Binder design against a phage gp6-like head-tail connector protein

The target is a phage gp6-like head-tail connector protein from Actinomycetes. The modelled binding site consists mostly of loops, with contributions from helices and strands.

Target sequence: MADTDIVALAEAKKQLNIAADDTSQDDELQLYIEAVTEVVEQVVGPVAPRTVTEVHDGRTGPLVLRRPPVLSVTSVTEAGIVLTDGWSTAGGLLYRLGGRWAGGQGGVTVIYQAGRASTAAAIKLAAKELVMVNYRPQLGGDYSPFDTDSPDEGVPGEVRLGFFVPNRVRDLLAPHDQYAGIG

Starting minibinder, 93 residues: SDDDIEDYEDALNVLKDQEDIFIDDGVPEEMIEVVEKMQDVMRDLIDGKIDKKEGKKKLRKLYKELLKLPYFMLYYIENFYESMKYIFSVLNK

Folding the sequences together gives this model.
């Protein structure tokens, strides 16, 4: 399992009814698992923690970190000086306490962990469903005459057009009413 | 006041950062258009063309437009929400 994968290969094989000792599709399935991880992370941000380095210009007000969710900040360097204090975070915002971000163009370097401490069950379920929905048509044999325009037979053409994201998967991943009451 | 103007410029810069994320990711144009209109609201506040009450009203309307876009809700709402909380904290001072 790659460090950033949400779904283990063994889990995906179990869901697709592929025997554990049948390795004939492992390479192809692993590519789908990696692609599904990218699709999910476009929606929810990084799931497995990873190190991100960003460079920002000095200014007043907070900086917007580009890869939320922000799990922890490893270091903040301002005008070449590592700050041991004087900053804080709220979600993806990085505040300079008691002043402004110095250093002008490129003056602030932030190293942080992007991701989540654990993968929520809904995110894991969504990832498994995406793997199943998008990989299962590949199990249809050596060739499909229904690559285009074919009626609802689960044809590979739908997979060739990109990743299908069912409405129930979007519902599992969508944050909801908590965002509506701002202002 | 000069303190208010600096706060409004800080909020504008947060919205510019959000627009940069949208542009870098190649999102639907309508999302970029709404964020640009939010920036225009902050510019109007900076220029003294509208007061805080009118600015908040316009920003709420624009934010509701984003909430209607499924692509925004699926992919960007969590990050954008913190920016909006910050911007309203500035306007609620």
């Amino acid at each position: 399992m790659a460090d950033t994968d949400i779904v283990a290969l063994a889990e995906a094989k179990k869901q697709l009814n592929i025997a554990a000792d049948d390795t004939s599709q492992d390479d192809e399935l692993q590519l789908y698992i990696e692609a599904v991880t990218e699709v999910v992370e476009q929606v929810v941000g990084p799931v497995a923690p990873r190190t991100v380095t960003e460079v920002h210009d000095g200014r007043t007000g907070p900086l917007v970190l580009r890869r939320p969710p922000v799990l922890s900040v490893t270091s903040v360097t301002e005008a070449g000086i590592v700050l041991t204090d004087g900053w804080s975070t709220a979600g993806g915002l990085l505040y300079r306490l008691g002043g402004r971000w110095a250093g002008g163009q490129g003056g602030v370097t932030v190293i942080y962990q992007a991701g989540r401490a654990s993968t929520a069950a809904a995110i894991k379920l969504a990832a498994k469903e995406l793997v199943m929905v998008n990989y299962r048509p590949q199990l249809g044999g050596d060739y499909s005459p229904f690559d285009t325009d074919s009626p609802d037979e689960g044809v590979p053409g739908e997979v060739r057009l990109g990743f299908f994201v069912p409405n129930r998967v979007r519902d599992l991943l969508a944050p909801h009413d908590q965002y509506a009451g701002i202002g | 006041s000069d303190d208010d103007i600096e706060d409004y410029e800080d909020a504008l810069n947060v919205l510019k950062d959000q627009e940069d994320i949208f542009i870098d990711d190649g999102v639907p144009e309508e999302m970029i258009e709404v964020v640009e209109k939010m920036q225009d609201v902050m510019r109007d506040l900076i220029d003294g063309k509208i007061d805080k009450k009118e600015g908040k009203k316009k920003l709420r309307k624009l934010y509701k437009e984003l909430l209607k876009l499924p692509y925004f809700m699926l992919y960007y709402i969590e990050n954008f929400y913190e920016s909006m909380k910050y911007i309203f904290s500035v306007l609620n001072k």

All structures and changes in binding described here come from computation, not from experiment.

Binder helix 1 lies along the target loop from R59 to R66. Helix 4 meets target V43, P68 and the strand carrying L93 and Y95, and together with helix 3 it contacts the target's C-terminal tail around Y179 and I182. Below, residues belong to the binder unless marked as the target's. Each design is compared with the baseline, the best design so far, which is initially the starting sequence.

Problem: How does L67A/Y86N affect predicted affinity?

Solution: Predicted affinity decreases sharply, and the baseline stays. L67 in helix 3 rests against target A180, while Y86 in helix 4 covers target P62, L93 and Y95. The variant cannot be placed reliably, so its contacts are unknown. Both mutations remove nonpolar surface, and losing the broad tyrosine ring is a plausible cause, though neither is tested alone.

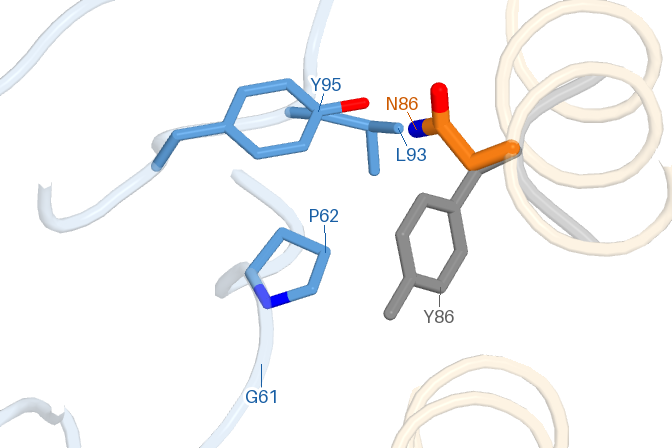
Y86N is overlaid on the baseline pose, with the old side chain gray, the new one orange, and target P62, L93 and Y95 blue. These views use one predicted model apiece and draw its polar contacts as dashes; the discussion ignores those that don't recur across predictions.

Problem: What follows from Y81N/S83D, both in helix 4?

Solution: There is a large decrease in predicted affinity, so the pair is dropped. In the baseline, Y81 lies against target Y179 and I182, and S83 grazes target V64 and L93. No dependable arrangement emerges for the variant. Asparagine may cover the tail poorly, and aspartate would put a charge beside hydrophobic side chains, where shedding water is costly.

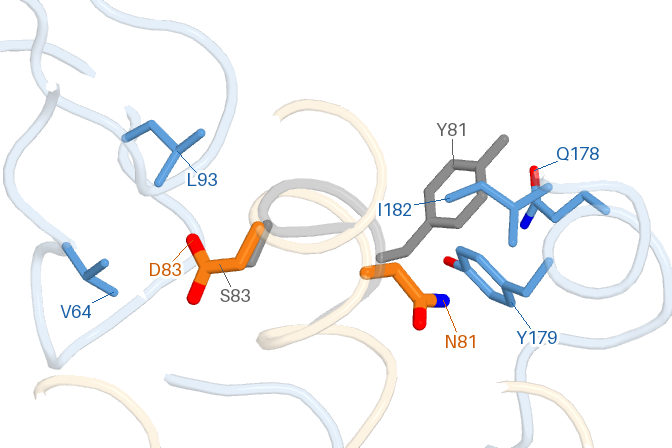
Y81N/S83D is overlaid near target V64, L93, Y179 and I182.

Problem: How does Q18R/E78D compare with the baseline?

Solution: Predicted affinity is essentially unchanged, and the baseline stands. Position 18 in helix 1 only brushes target V64 with either side chain. In helix 4, shortening E78 exchanges a salt bridge with target R116 for a hydrogen bond to target Y179, while D17 loses its hydrogen bond to the backbone of target V64. These changes may offset one another, or each may matter little.

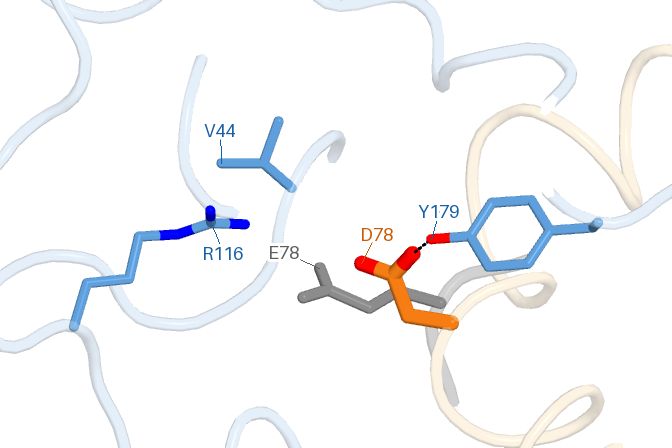
E78D appears with target V44, R116 and Y179.

Problem: What is the effect of D20N/S83Y?

Solution: Predicted affinity increases, and this design becomes the baseline. Where serine hardly reached the target, Y83 now packs against target L93, as does V14. Position 20 gives up a faint contact with target R66, N13 eases away from target R59, and D17 loses its hydrogen bond to the target backbone. Better coverage of a hydrophobic patch is the likeliest explanation, although D20N may contribute.

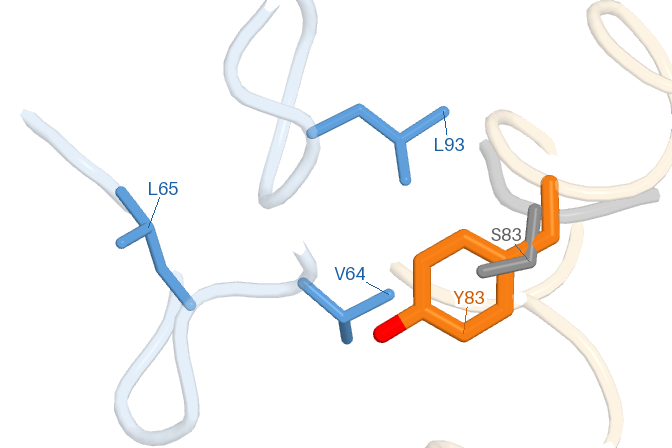
S83Y is shown beside target V64, L65 and L93.

Problem: How does the design with D17F/K85M fare?

Solution: Its predicted affinity decreases, and it is set aside. F17 keeps contact with target V64 and reaches target H56, but cannot form the aspartate's salt bridge with target R59. M85 loses the lysine's marginal contact with target I182. Nearby, D10 leaves target T60 and V14 leaves target P62. New salt bridges from E6 and D10 to target R100 apparently fail to compensate.

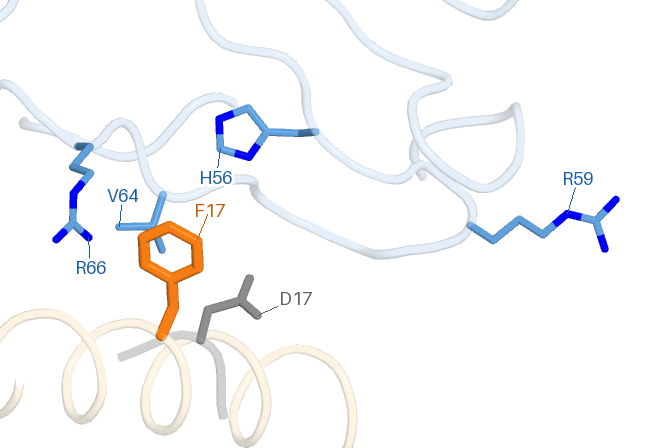
D17F is drawn with target H56, R59, V64 and R66.

Problem: What happens with V14N/Y75E?

Solution: A steep decrease in predicted affinity leaves the baseline in place. V14 in helix 1 sits among target P62, V64 and L93, while Y75 in helix 4 contacts target V43 and R160, hydrogen bonding to the latter. The variant's position is uncertain. Both replacements are much more polar, which probably suits the nonpolar parts of these surfaces poorly.

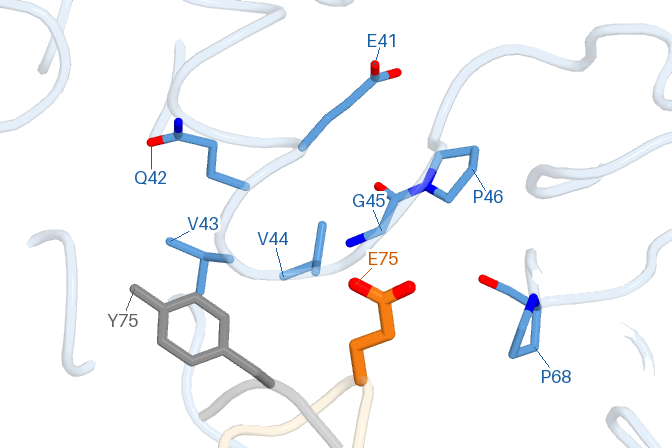
Y75E is overlaid near target Q42, V43, V44, G45 and P68.

Problem: What does V14M/D24W, in helix 1, do?

Solution: Predicted affinity decreases greatly, and neither mutation is kept. D24 has no stable target contact in the baseline, whereas V14 occupies the hydrophobic patch. Methionine is also nonpolar but is longer, so it may not fit there. With no trustworthy model of this complex, an effect of the tryptophan remains possible too.

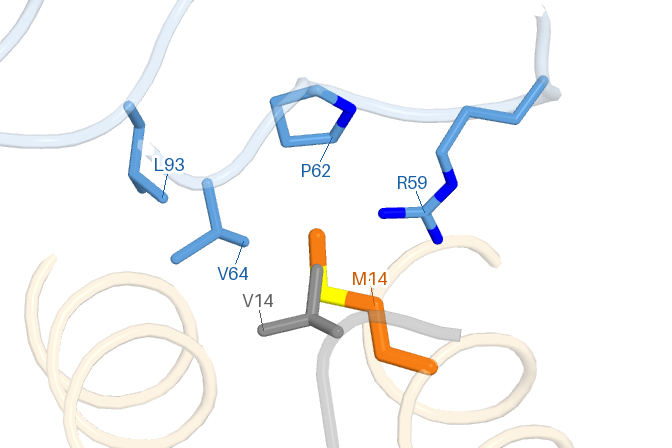
V14M appears among target R59, P62, V64 and L93.

Problem: How does predicted affinity respond to V14W/E82W?

Solution: It decreases markedly, so the baseline holds. E82 in helix 4 only skims target A90, G91 and L93, and the new contacts cannot be assigned. Either tryptophan could crowd the interface. Every replacement of V14 fares badly, suggesting a need for a compact hydrophobic residue, though each comes with a second mutation.

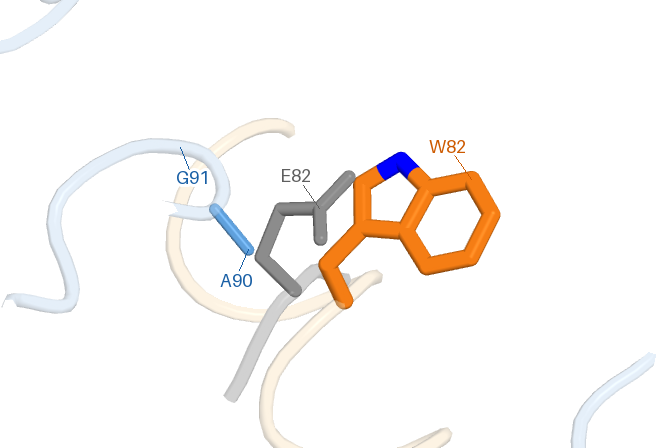
E82W is overlaid beside target A90 and G91.

Problem: What results from D10T/N13Y in helix 1?

Solution: The result is a large decrease in predicted affinity, and the design is discarded. D10 lies against the target loop, hydrogen bonding to target T60 and the backbone of target G61, while N13 lightly touches target R59. The variant has no reliable placement. Threonine may be unable to reproduce the carboxylate's bonds, or tyrosine may crowd the loop.

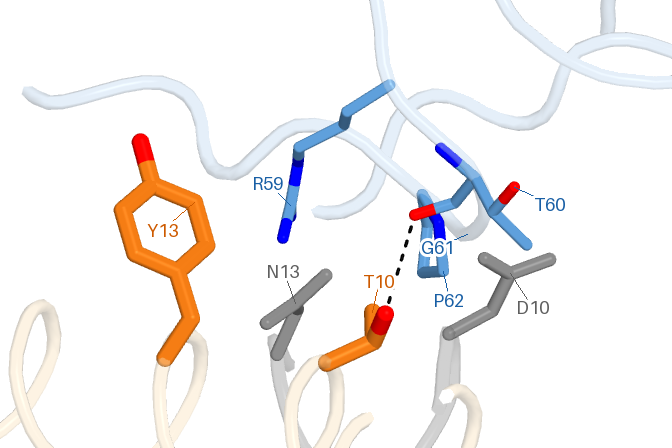
D10T/N13Y is shown with target R59, T60, G61 and P62.

Problem: How does N79Y/E82H, in helix 4, compare?

Solution: Predicted affinity increases, and both mutations enter the baseline. N79 contacted target P68, and Y79 extends that contact to target P69 and G91. H82 settles against target A90 and G91, which glutamate scarcely reached, and Y75 gains contact with target G45. Flat rings can lie close to small residues and exposed backbone, which may explain the pair's advantage.

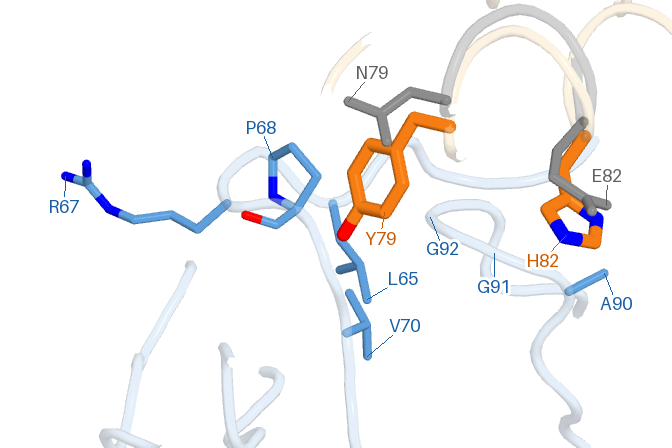
N79Y/E82H is drawn with target P68, A90, G91 and G92.

Problem: What is the outcome of H82Q/Y83R?

Solution: Predicted affinity decreases strongly, and H82 and Y83 are retained. The mutations remove one ring from target A90 and G91 and another from target V64 and L93, and no convincing complex is modelled. Arginine, like the earlier aspartate at 83, would bring charge to a hydrophobic patch, although losing the histidine may also matter.

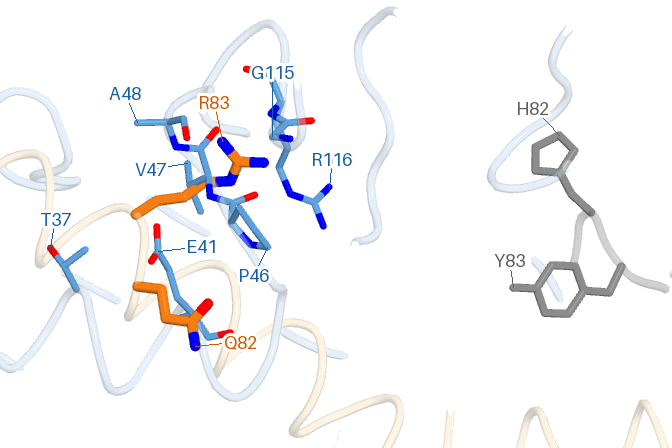
H82Q/Y83R is overlaid on the baseline pose, with target T37, E41, P46 and R116 drawn.

Problem: What happens with L67S/M73I?

Solution: This pair brings a large decrease in predicted affinity and is not carried forward. L67 contacted target A180, and M73, in the loop before helix 4, contacted target V43. Neither replacement holds a steady contact. The binder shifts, with Y63 losing its hydrogen bond to the backbone of target Y179, I77 leaving that residue, and Y75 leaving target G45. Branched isoleucine may lack methionine's reach, but its effect cannot be separated from the serine's.

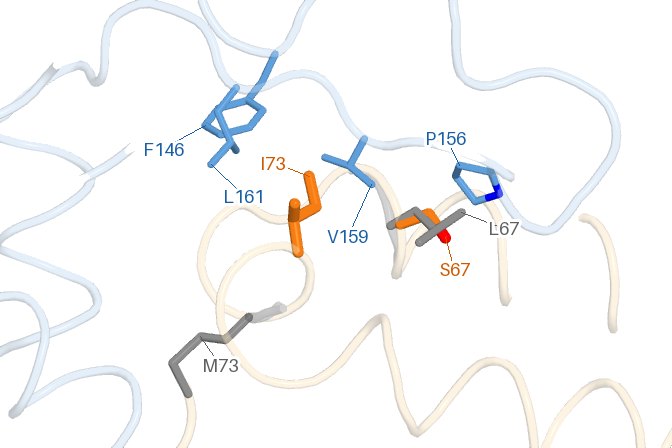
L67S/M73I is shown with the old binder laid onto the new pose, along with target F146, P156, V159 and L161.

Problem: How does Y79F/Y86K fare?

Solution: Predicted affinity decreases sharply, leaving the baseline as it is. Y79 lies on target P68, P69 and G91, and Y86 on target P62, L93 and Y95, but the variant's contacts are unresolved. Phenylalanine removes only a hydroxyl, whereas lysine replaces a ring with a flexible, charged chain. Together with the Y86N design, this points tentatively to position 86.

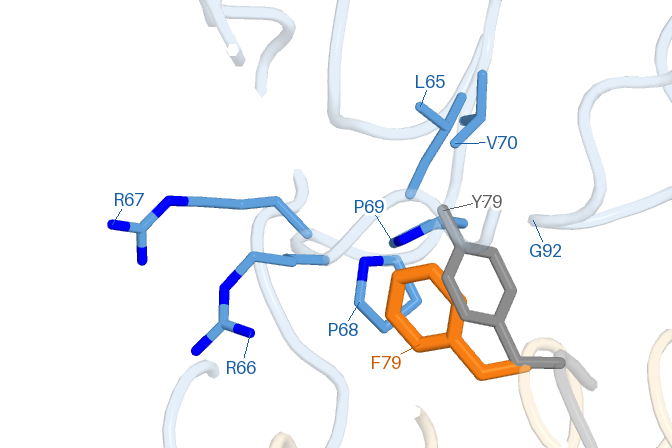
Y79F is overlaid near target R67, P68, P69 and G92.

Problem: What is the effect of D17E/I21W in helix 1?

Solution: Predicted affinity decreases, so neither mutation is adopted. E17 still touches target V64 and hydrogen bonds to its backbone, but the salt bridge to target R59 disappears. I21 contacted target R66, while W21 spreads over target V64, L65, R66 and P68. Elsewhere N13 and L74 gain contacts, but Y75 leaves target V44 and G45, and H82 leaves target A90. The added packing seems not to repay these losses.

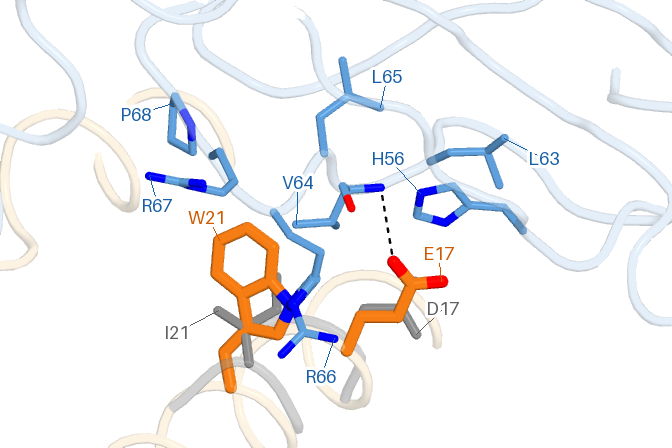
D17E/I21W appears with target V64, L65, R66 and P68.

Problem: What does L74Q/H82N, in helix 4, do?

Solution: It decreases predicted affinity considerably, and the baseline remains. L74 rested on target V44 and P175, whereas Q74 contacts target R170 instead. N82 keeps the histidine's contact with target G91 but not with target A90, and Y75 loses target V44 and G45. Polar amides probably cover these nonpolar surfaces less well.

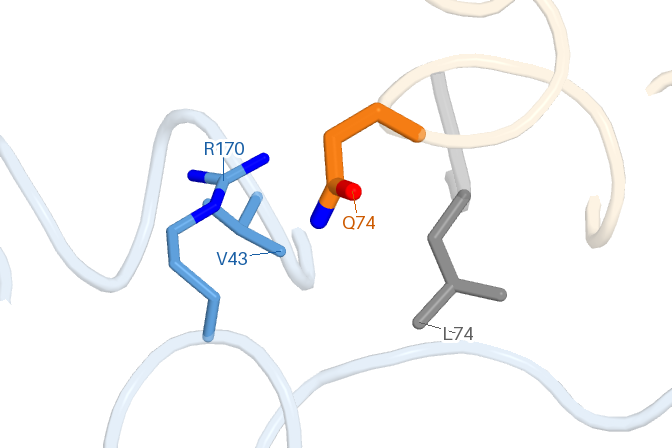
L74Q is shown with the old binder laid onto the new pose, near target V43 and R170.

Problem: How does L67K/Y79N affect predicted affinity?

Solution: Predicted affinity increases, making this the new baseline. K67 gives up the leucine's contact with target A180 and only grazes target Y179, so leucine is evidently dispensable here. The restored N79 covers less than tyrosine but keeps target P68 and hydrogen bonds to the backbone of target G92. That bond may help, though the contacts do not fully explain the gain. The earlier success of N79Y/E82H therefore need not have come from the tyrosine.

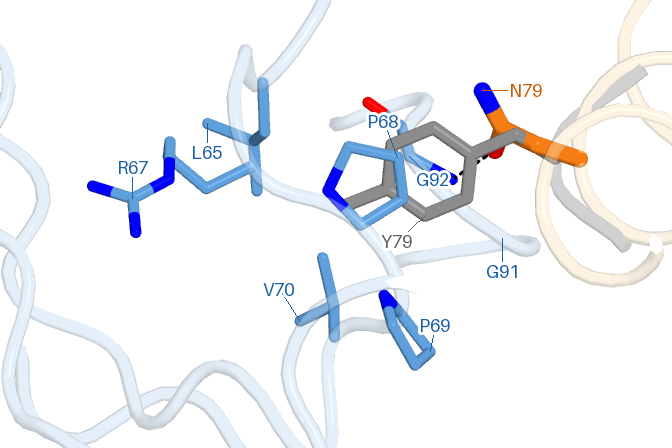
Y79N is drawn with target P68, P69, G91 and G92.

This last baseline is the best design overall. It differs from the start by D20N/L67K/E82H/S83Y, with a confidently modelled interface and far higher predicted affinity.

Its sequence: SDDDIEDYEDALNVLKDQENIFIDDGVPEEMIEVVEKMQDVMRDLIDGKIDKKEGKKKLRKLYKELKKLPYFMLYYIENFYHYMKYIFSVLNK

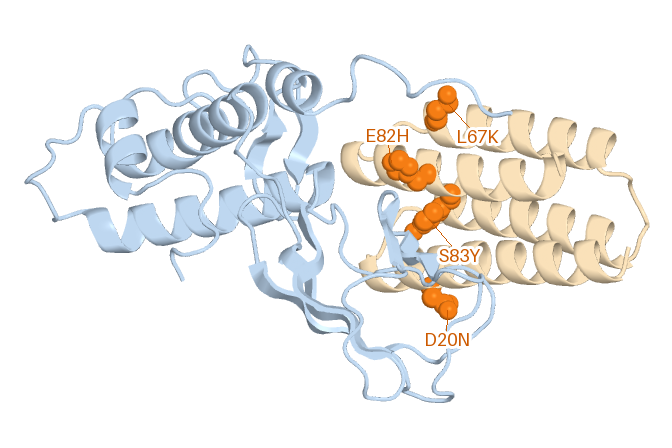
The whole complex shows the target in pale blue and the binder in pale orange, with the side chains of D20N/L67K/E82H/S83Y as orange spheres.

Because the mutations come in pairs, preferences at single positions are inferences. The predictions favor covering target P62, V64, L93 and Y95 with a compact hydrophobic residue at 14 and aromatic rings at 83 and 86. Beside that patch they favor short acidic side chains, with D10 hydrogen bonding to target T60 and D17 pairing with target R59.

Further along, the favored design places M73, L74 and Y75 against target V43 to G45, a histidine ring at 82 against target A90 and G91, and Y81 against target Y179 and I182. Position 79 accepts asparagine or tyrosine depending on context, and positions 18, 20, 67 and 78 tolerate at least some change. The predictions argue against enlarging V14 or making it polar, putting charge at 75, 83 or 86, replacing the residues at 74, 81 or 86 with polar amides, and trading the salt bridge at 17 for extra packing.